Client: The target is a TRASH domain-containing protein from Sulfolobales, or possibly one domain of it, and the binder is a nanobody.

Target sequence: MIEKYVCIVCGRMFPQGQGVKITIKGTDYYFHSKACAYKFLREVVLSADPDCISGVAKDVRRKYDDILEKKREASKKVI

Starting nanobody: QVQLQESGGGLVQAGGSLRLSCAASGNIDSFSIMGWYRQAPGKERELVAGILSNGVINYADSVKGRFTISRDNAKNTVYLQMNSLKPEDTAVYYCAVAPVDRDTGVVRPEYWGQGTQVTVSS

This is the structural model for those sequences.
């Protein structure tokens, strides 16, 4: 079986069904591991427009505030 | 459109060494994998070693420390130095070349050589 992907971060070869795929606007990027995928995403974030990224980060922060609030309310029901 | 010619196979005693060569002709993408696969009777073809045109190397665990792959991009030739050979290394060894999409990492369909027999006797 021929390896189907080369990790764009570290160059390690890996077969279909392994590794990590990240899709950005219809383009698929392939990584052999989560660590390589994280490194790529970190560099994408640091290279993008800071005002745009700051706004997205605030939105994601609020999403997690809501998730944590729902978890806290569910714990009160159990008691 | 790519032709591959392997050489260097043969019969060798356990503990011995062989050097395989594979010359590629035709139109080869500047970003590509060249490498070696092997197939023993009744087994699936498995990766032995691959080398990307930028020098990144991948080895199968079973050959690490014993085999060394190298590549001459100017000659489009890949070499496999096989040391400390064992009977389980007996197989047909195939050269392969595959283009790689630089942006995505997707490996395109590979070209194969005809294979060269390596036999390691005890």
């Amino acid at each position: 079986m021929i390896e189907k992907y080369v990790c764009i971060v570290c160059g390690r070869m890996f077969p279909q069904g392994q590794g990590v795929k990240i899709t950005i606007k219809g383009t698929d990027y392939y990584f052999h591991s989560k660590a390589c995928a994280y490194k790529f995403l970190r560099e994408v974030v640091l290279s993008a427009d800071p005002d745009c990224i700051s706004g997205v980060a605030k939105d994601v922060r609020r999403k997690y505030d809501d998730i944590l609030e729902k978890k806290r309310e569910a714990s009160k029901k159990v008691i | 459109q790519v032709q591959l010619q392997e050489s260097g196979g043969g019969l060798v005693q356990a503990g011995g060494s062989l050097r395989l060569s594979c010359a590629a002709s035709g139109n080869i993408d500047s970003f590509s994998i060249m490498g070696w696969y092997r197939q023993a009777p009744g087994k699936e073809r498995e990766l032995v070693a691959g080398i990307l045109s930028n020098g990144v190397i991948n080895y199968a665990d079973s050959v690490k420390g014993r085999f060394t792959i190298s590549r001459d991009n100017a000659k489009n030739t890949v070499y496999l130095q096989m040391n400390s050979l064992k009977p389980e290394d007996t197989a047909v060894y195939y050269c392969a070349v595959a283009p790689v999409d630089r942006d995505t990492g997707v490996v395109r369909p590979e070209y194969w050589g005809q294979g060269t027999q390596v036999t390691v006797s005890s």

Where does it sit?

Consultant: Mainly on the target's strand residues Lys4 to Val6, Gly11 to Met13 and Thr27 to Tyr30, with the N-terminus and Ile8 alongside. The nanobody's CDR3 makes backbone hydrogen bonds to Lys4, Val6 and Tyr30, while CDR1, CDR2 and the framework add contacts nearby. Numbering runs sequentially along each chain, without an antibody scheme. All structures and effects here are computed, not measured: each effect reflects how a structure prediction model rates the interface.

Client: With the starting nanobody as the reference, what does its substitution Gly50Asn do?

Consultant: The mutant is expected to be a weaker binder. Gly50, in CDR2, only grazes the target's Met13, and with asparagine the model cannot place the nanobody reliably. A polar side chain may be awkward beside that methionine.

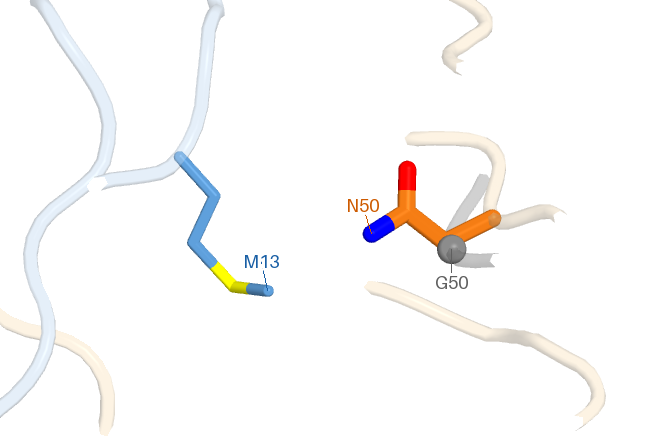
Gly50Asn near Met13, with the old residue in gray, the new one in orange and the target in blue. Each close-up shows one of several predicted models, with close polar atoms joined by dashes; only those that persist from model to model count as bonds in the text.

Client: What about Val100Leu, in CDR3?

Consultant: We should expect a much weaker binder. Val100 rests against the target's Val6, whereas the leucine mutant has no dependable binding arrangement. Leucine is just as hydrophobic, so its longer reach or different branching is the likelier problem.

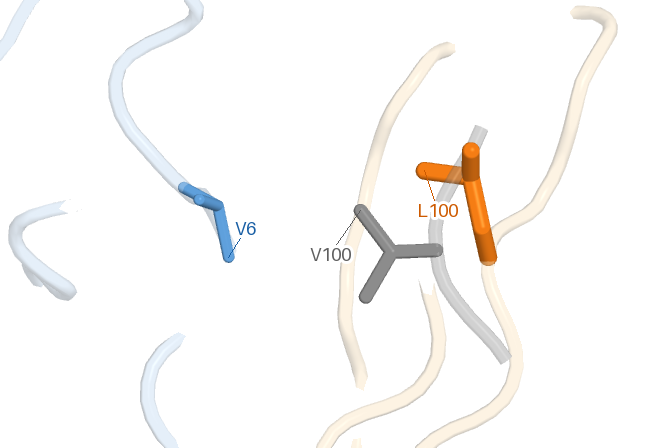
Val100Leu beside the target's Val6, with the mutant overlaid on the reference pose.

Client: And Glu110Met, further along that loop?

Consultant: This one is expected to be a stronger binder. Glu110 has no lasting contact with the target, but methionine lies against its Ile2, and the nanobody's Leu52 also gains contact with Val6. A flexible nonpolar chain plausibly suits isoleucine better than a carboxylate does. The mutant becomes the reference.

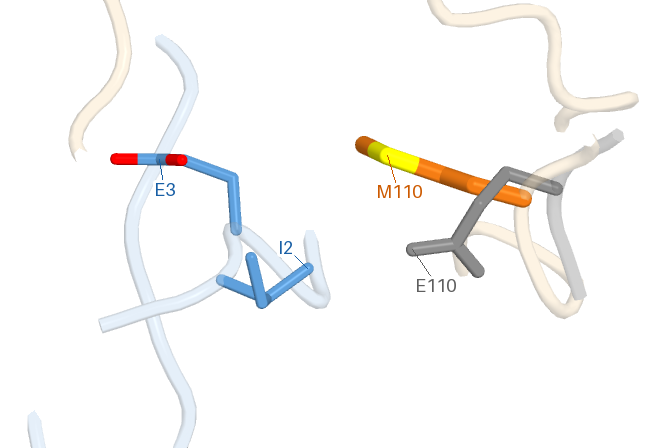
Glu110Met with the target's Ile2 and Glu3.

Client: How does Val106Ala compare with that?

Consultant: A far weaker binder is predicted. Val106, in CDR3, nestles against the target's Tyr5 and Tyr30, and with alanine the complex becomes uncertain. Removing two methyl groups probably leaves too little side chain to engage both rings.

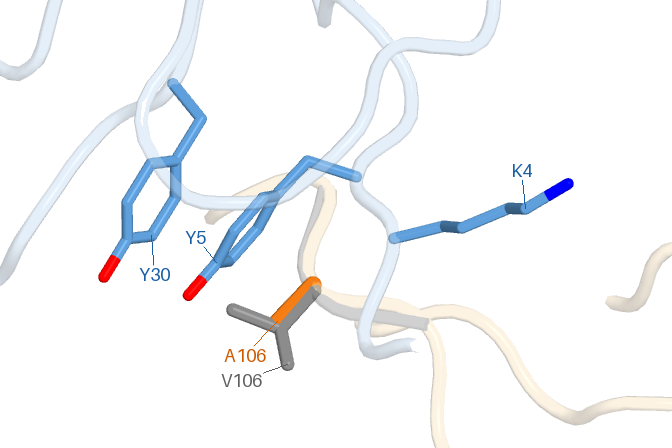
Val106Ala with the target's Lys4, Tyr5 and Tyr30.

Client: What happens with Gly50Leu/Val100Met?

Consultant: The pair is expected to make a much weaker binder. In the reference, Gly50 skims the target's Met13 and Val100 meets its Val6; the mutant yields no trustworthy complex. Both substitutions add bulk, but their effects cannot be separated.

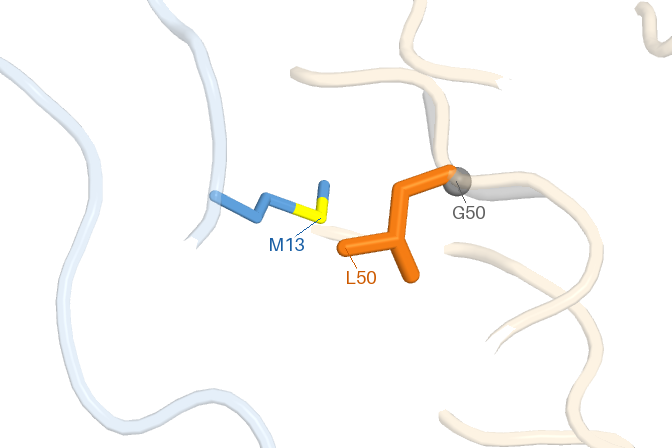
Gly50Leu near the target's Met13, overlaid on the reference pose.

Client: And Thr104Phe, in CDR3?

Consultant: Expect a far weaker binder. Thr104 touches the target's Asp28 and shares a backbone hydrogen bond with Tyr30. With phenylalanine, no reliable docking emerges. A large ring may be hard to accommodate where the two backbones come so close.

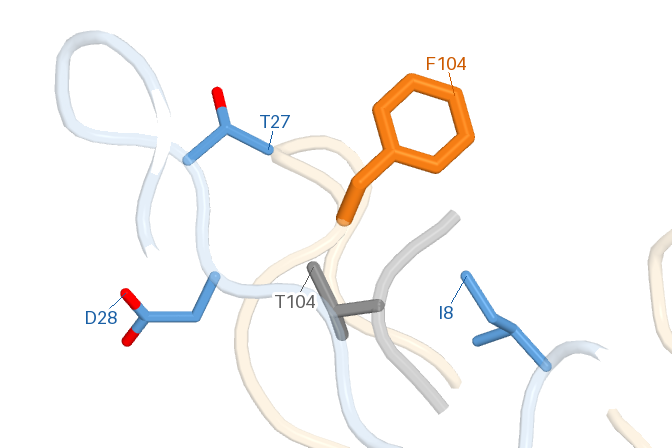
Thr104Phe with the target's Ile8, Thr27 and Asp28.

Client: What is the prediction for Val56Glu/Gly105Ala?

Consultant: A much weaker binder, whose placement is uncertain. In the reference, Val56 of CDR2 covers the target's Gly11, and Gly105 of CDR3 hydrogen-bonds to Val6, backbone to backbone. The new charge could disturb the first contact, or the new methyl group the second.

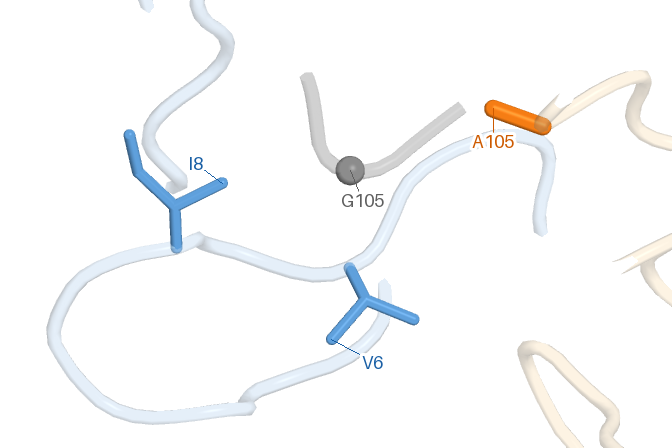
Gly105Ala near the target's Val6 and Ile8, overlaid on the reference pose.

Client: How about Leu52Pro/Val56Gln, both in CDR2?

Consultant: Together they are expected to give a far weaker binder. Leu52 and Val56 provide nonpolar contacts with the target's Val6 and Gly11 respectively, and the model cannot settle on a position for the mutant. Proline may distort the loop, and glutamine is longer and more polar than valine; either could be responsible.

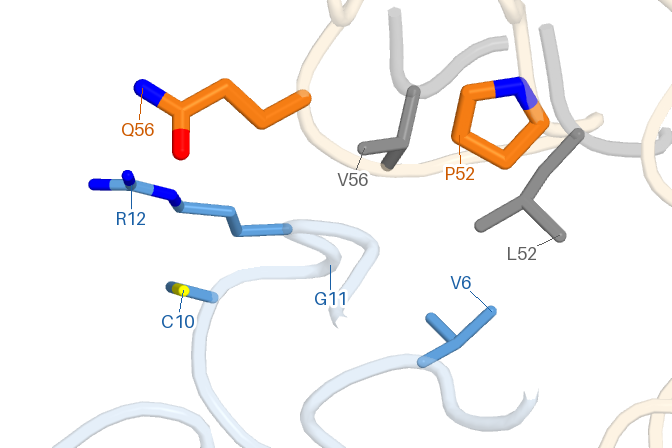
Leu52Pro/Val56Gln with the target's Val6, Cys10, Gly11 and Arg12.

Client: What does Asp103Leu do in CDR3?

Consultant: It is expected to produce a stronger binder. Aspartate only brushes the target's Ile8 and Tyr29, while leucine settles against Tyr29. The likely benefit is a hydrocarbon surface next to the aromatic ring in place of a charge. This mutant is now the reference, retaining Glu110Met.

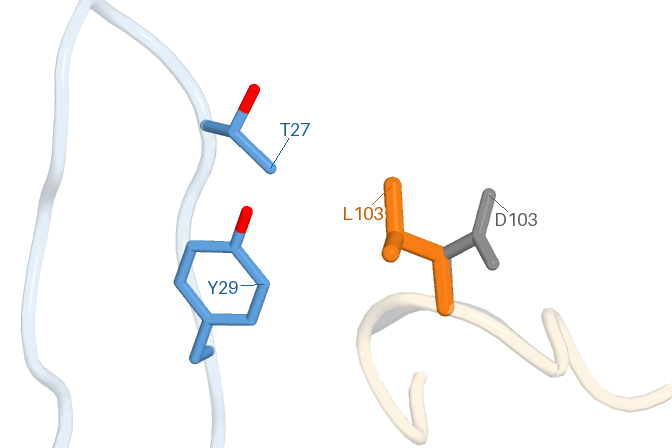
Asp103Leu with the target's Thr27 and Tyr29.

Client: And Gly105Ile?

Consultant: The expectation is a much weaker binder. Gly105 makes the backbone hydrogen bond to the target's Val6, and with isoleucine the arrangement is no longer well defined. Glycine may allow a loop shape or close approach that isoleucine hinders.

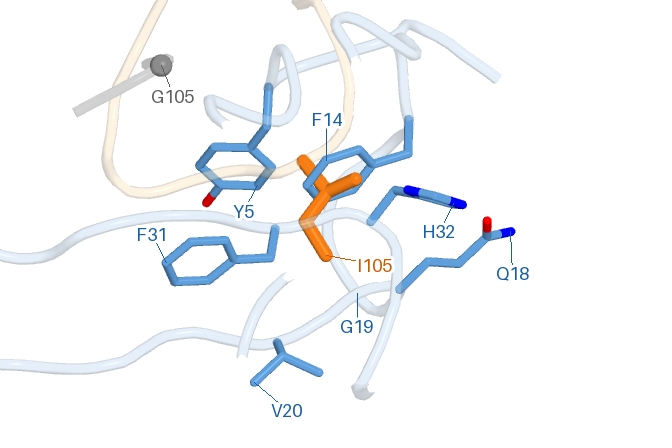
Gly105Ile overlaid on the reference pose, with target residues including Tyr5, Phe14 and Phe31.

Client: What about Ile33Leu, in CDR1?

Consultant: That is expected to be about as strong a binder as the reference. Ile33 contacts the target's Val6 and Met13; leucine keeps only Met13, and the nanobody's Val100 also loses Val6. Those losses apparently cost little, perhaps because Leu52 still covers Val6. The reference keeps isoleucine.

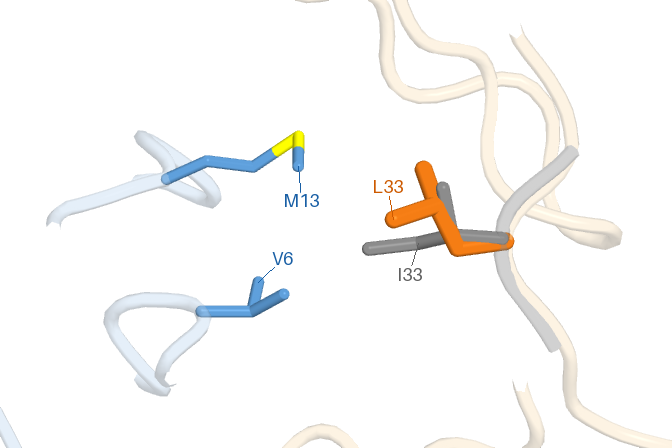
Ile33Leu with the target's Val6 and Met13.

Client: How does Val100Ile/Gly105Glu fare?

Consultant: It is expected to be a far weaker binder. Both original residues meet the target's Val6, one by side chain and one by backbone, and the mutant has no convincing docked structure. Crowding or a poorly accommodated charge could explain this, though neither substitution is isolated.

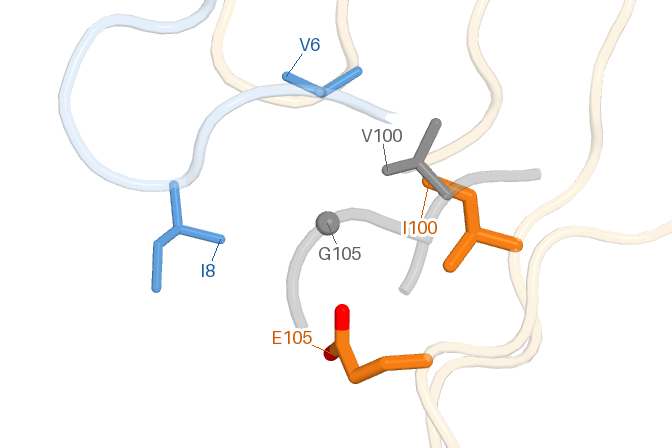
Val100Ile/Gly105Glu near the target's Val6 and Ile8, overlaid on the reference pose.

Client: And Arg102His/Val107Ile, both in CDR3?

Consultant: A stronger binder is expected. Histidine, like the arginine, hardly reaches the target's Ile8. Ile107 keeps valine's backbone hydrogen bond to Lys4 and its contacts with Lys4 and Tyr5, and adds Glu3 and Val6, while the nanobody's Ile33 loses Val6. Broader coverage of the strand is a plausible explanation, but histidine may contribute too. Both substitutions join the reference.

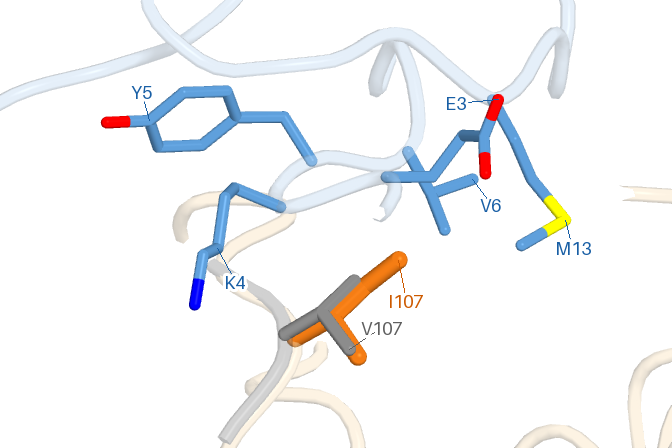
Val107Ile with the target's Glu3, Lys4, Tyr5, Val6 and Met13.

Client: What comes of Val56Ile/Thr104Ile?

Consultant: The mutant is expected to be a weaker binder. Ile56 still covers the target's Gly11. Ile104 keeps the Asp28 contact and the Tyr30 backbone bond and adds Tyr29, while Ile107 gains Met13. However, the nanobody's Leu103 loses Tyr29. Ile104 may displace a more useful neighbor, although position 56 could share the cost.

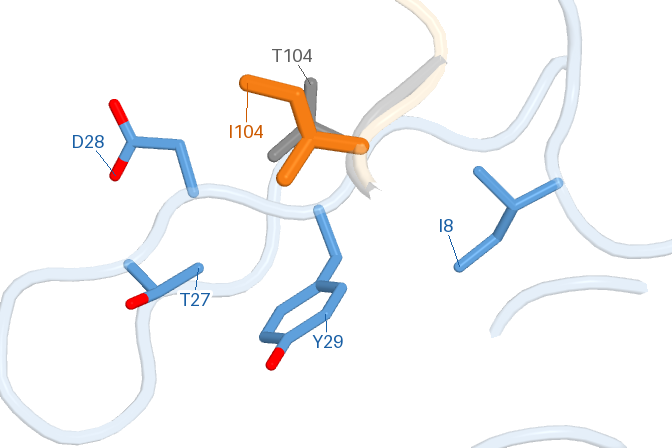
Thr104Ile with the target's Ile8, Thr27, Asp28 and Tyr29.

Client: What about Gly105Phe?

Consultant: Here the prediction is a weaker binder. Phenylalanine preserves the backbone bond to the target's Val6 and adds side-chain contacts with Val6 and Ile8. But the nanobody's Leu52 loses Val6, Leu103 loses Tyr29 and Thr104 loses Asp28, so the ring seems to fit at its neighbors' expense. Size alone cannot explain this position, since the smaller isoleucine fares worse in an earlier reference.

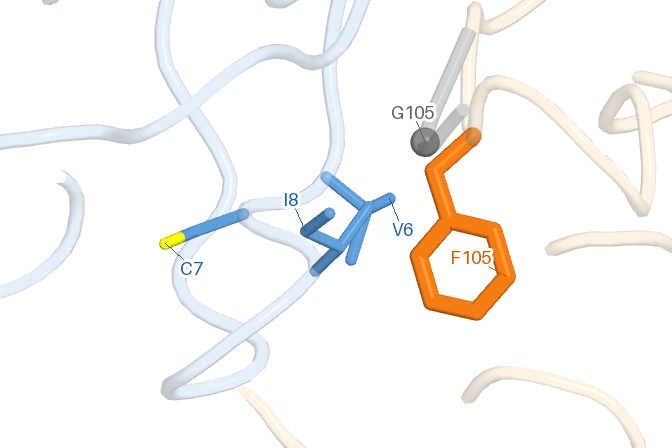
Gly105Phe with the target's Val6, Cys7 and Ile8.

Client: And Val106Ile?

Consultant: Expected binding strength is essentially unchanged. Isoleucine meets the target's Tyr5 and Tyr30 just as valine does. Taken with the alanine mutant, this suggests that the rings need a nonpolar partner of about valine's size, with no evident reward for an extra carbon. Valine stays.

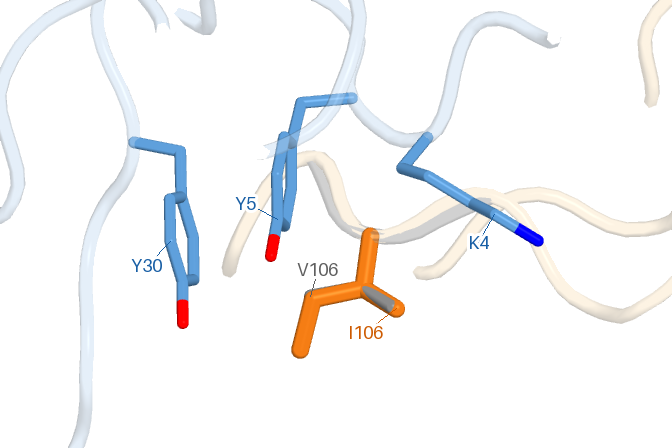
Val106Ile with the target's Lys4, Tyr5 and Tyr30.

Client: What does His102Leu do?

Consultant: It is expected to give a weaker binder. Both side chains make only glancing contact with the target's Ile8, so the contacts do not explain the difference.

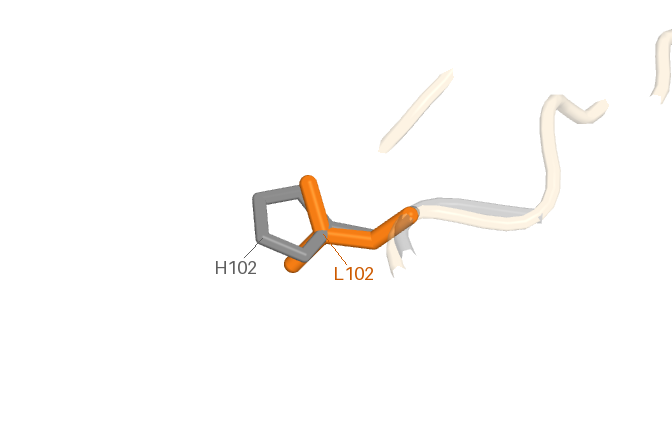
His102Leu, with no target residue close enough to be drawn.

Client: How about Val56Thr?

Consultant: Expect neither a stronger nor a weaker binder. Threonine has nearly valine's shape and keeps the contact with the target's Gly11, so a hydroxyl seems acceptable there. The reference retains valine.

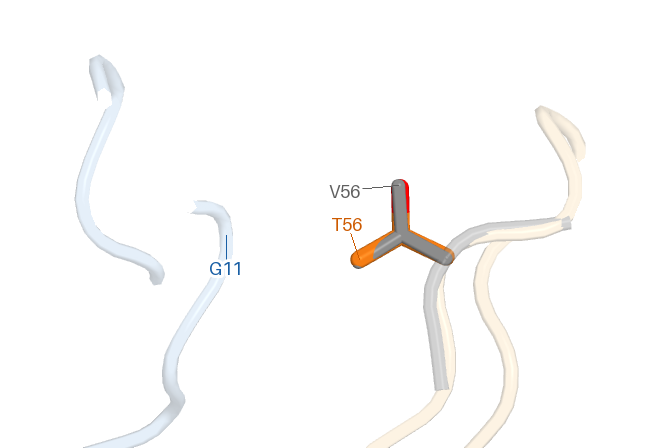
Val56Thr beside the target's Gly11.

Client: And Ile107Arg?

Consultant: That mutant is expected to be a much weaker binder. Ile107 lies along the target's Glu3 to Val6 and bonds to the Lys4 backbone; with arginine, the model finds no secure placement. Although Glu3 offers an opposite charge, a long charged chain probably cannot replace the compact nonpolar fit.

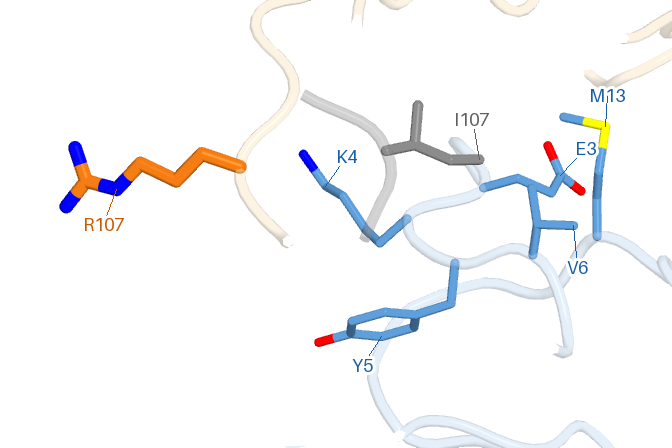
Ile107Arg overlaid on the reference pose, with the target's Glu3, Lys4, Tyr5, Val6 and Met13.

Client: Which design comes out best overall?

Consultant: The one carrying Arg102His/Asp103Leu/Val107Ile/Glu110Met. It is expected to be a much stronger binder than the starting nanobody, and its interface is modelled with confidence.

Final sequence: QVQLQESGGGLVQAGGSLRLSCAASGNIDSFSIMGWYRQAPGKERELVAGILSNGVINYADSVKGRFTISRDNAKNTVYLQMNSLKPEDTAVYYCAVAPVDHLTGVIRPMYWGQGTQVTVSS

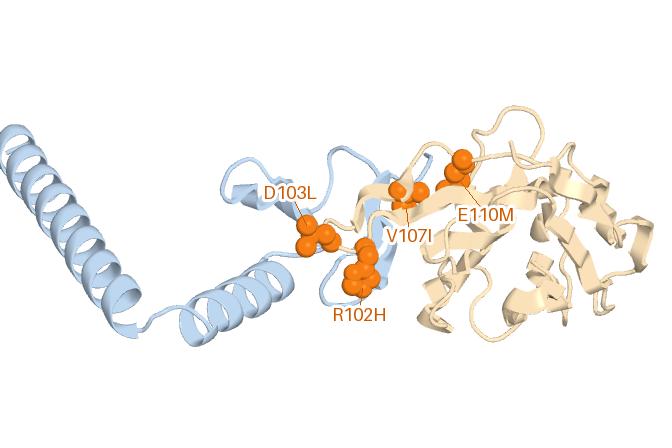
The final complex, with the target in pale blue, the nanobody in pale orange and the substituted side chains as orange spheres.

Client: So what does this target want from a binder?

Consultant: The predictions favor a CDR3 whose backbone pairs with the target's Tyr30, Val6 and Lys4, through nanobody positions 104, 105 and 107. Around those bonds they favor well-fitted nonpolar side chains: Val100 on Val6, valine or isoleucine at 106 against Tyr5 and Tyr30, and Ile107 along the strand, though its benefit is seen only together with His102. The clearest gains come from replacing acidic residues that make little contact, giving Leu103 on Tyr29 and Met110 on Ile2.

Outside CDR3, the modelled interface uses isoleucine or leucine at 33 on the target's Met13, Leu52 on Val6, and valine or threonine at 56 on Gly11. The nanobody's Asn58 hydrogen-bonds to the Gly11 and Met13 backbone, and its framework residues Tyr37, Glu44, Leu47 and Trp112 hold the target's N-terminus, although none of these five is varied.

The predictions favor keeping Gly50, Gly105 and Thr104, and argue against leucine at 100 or 102, alanine at 106 and arginine at 107. Added hydrophobic bulk appears to help where it reaches uncovered target surface, and is best avoided where it would displace existing contacts.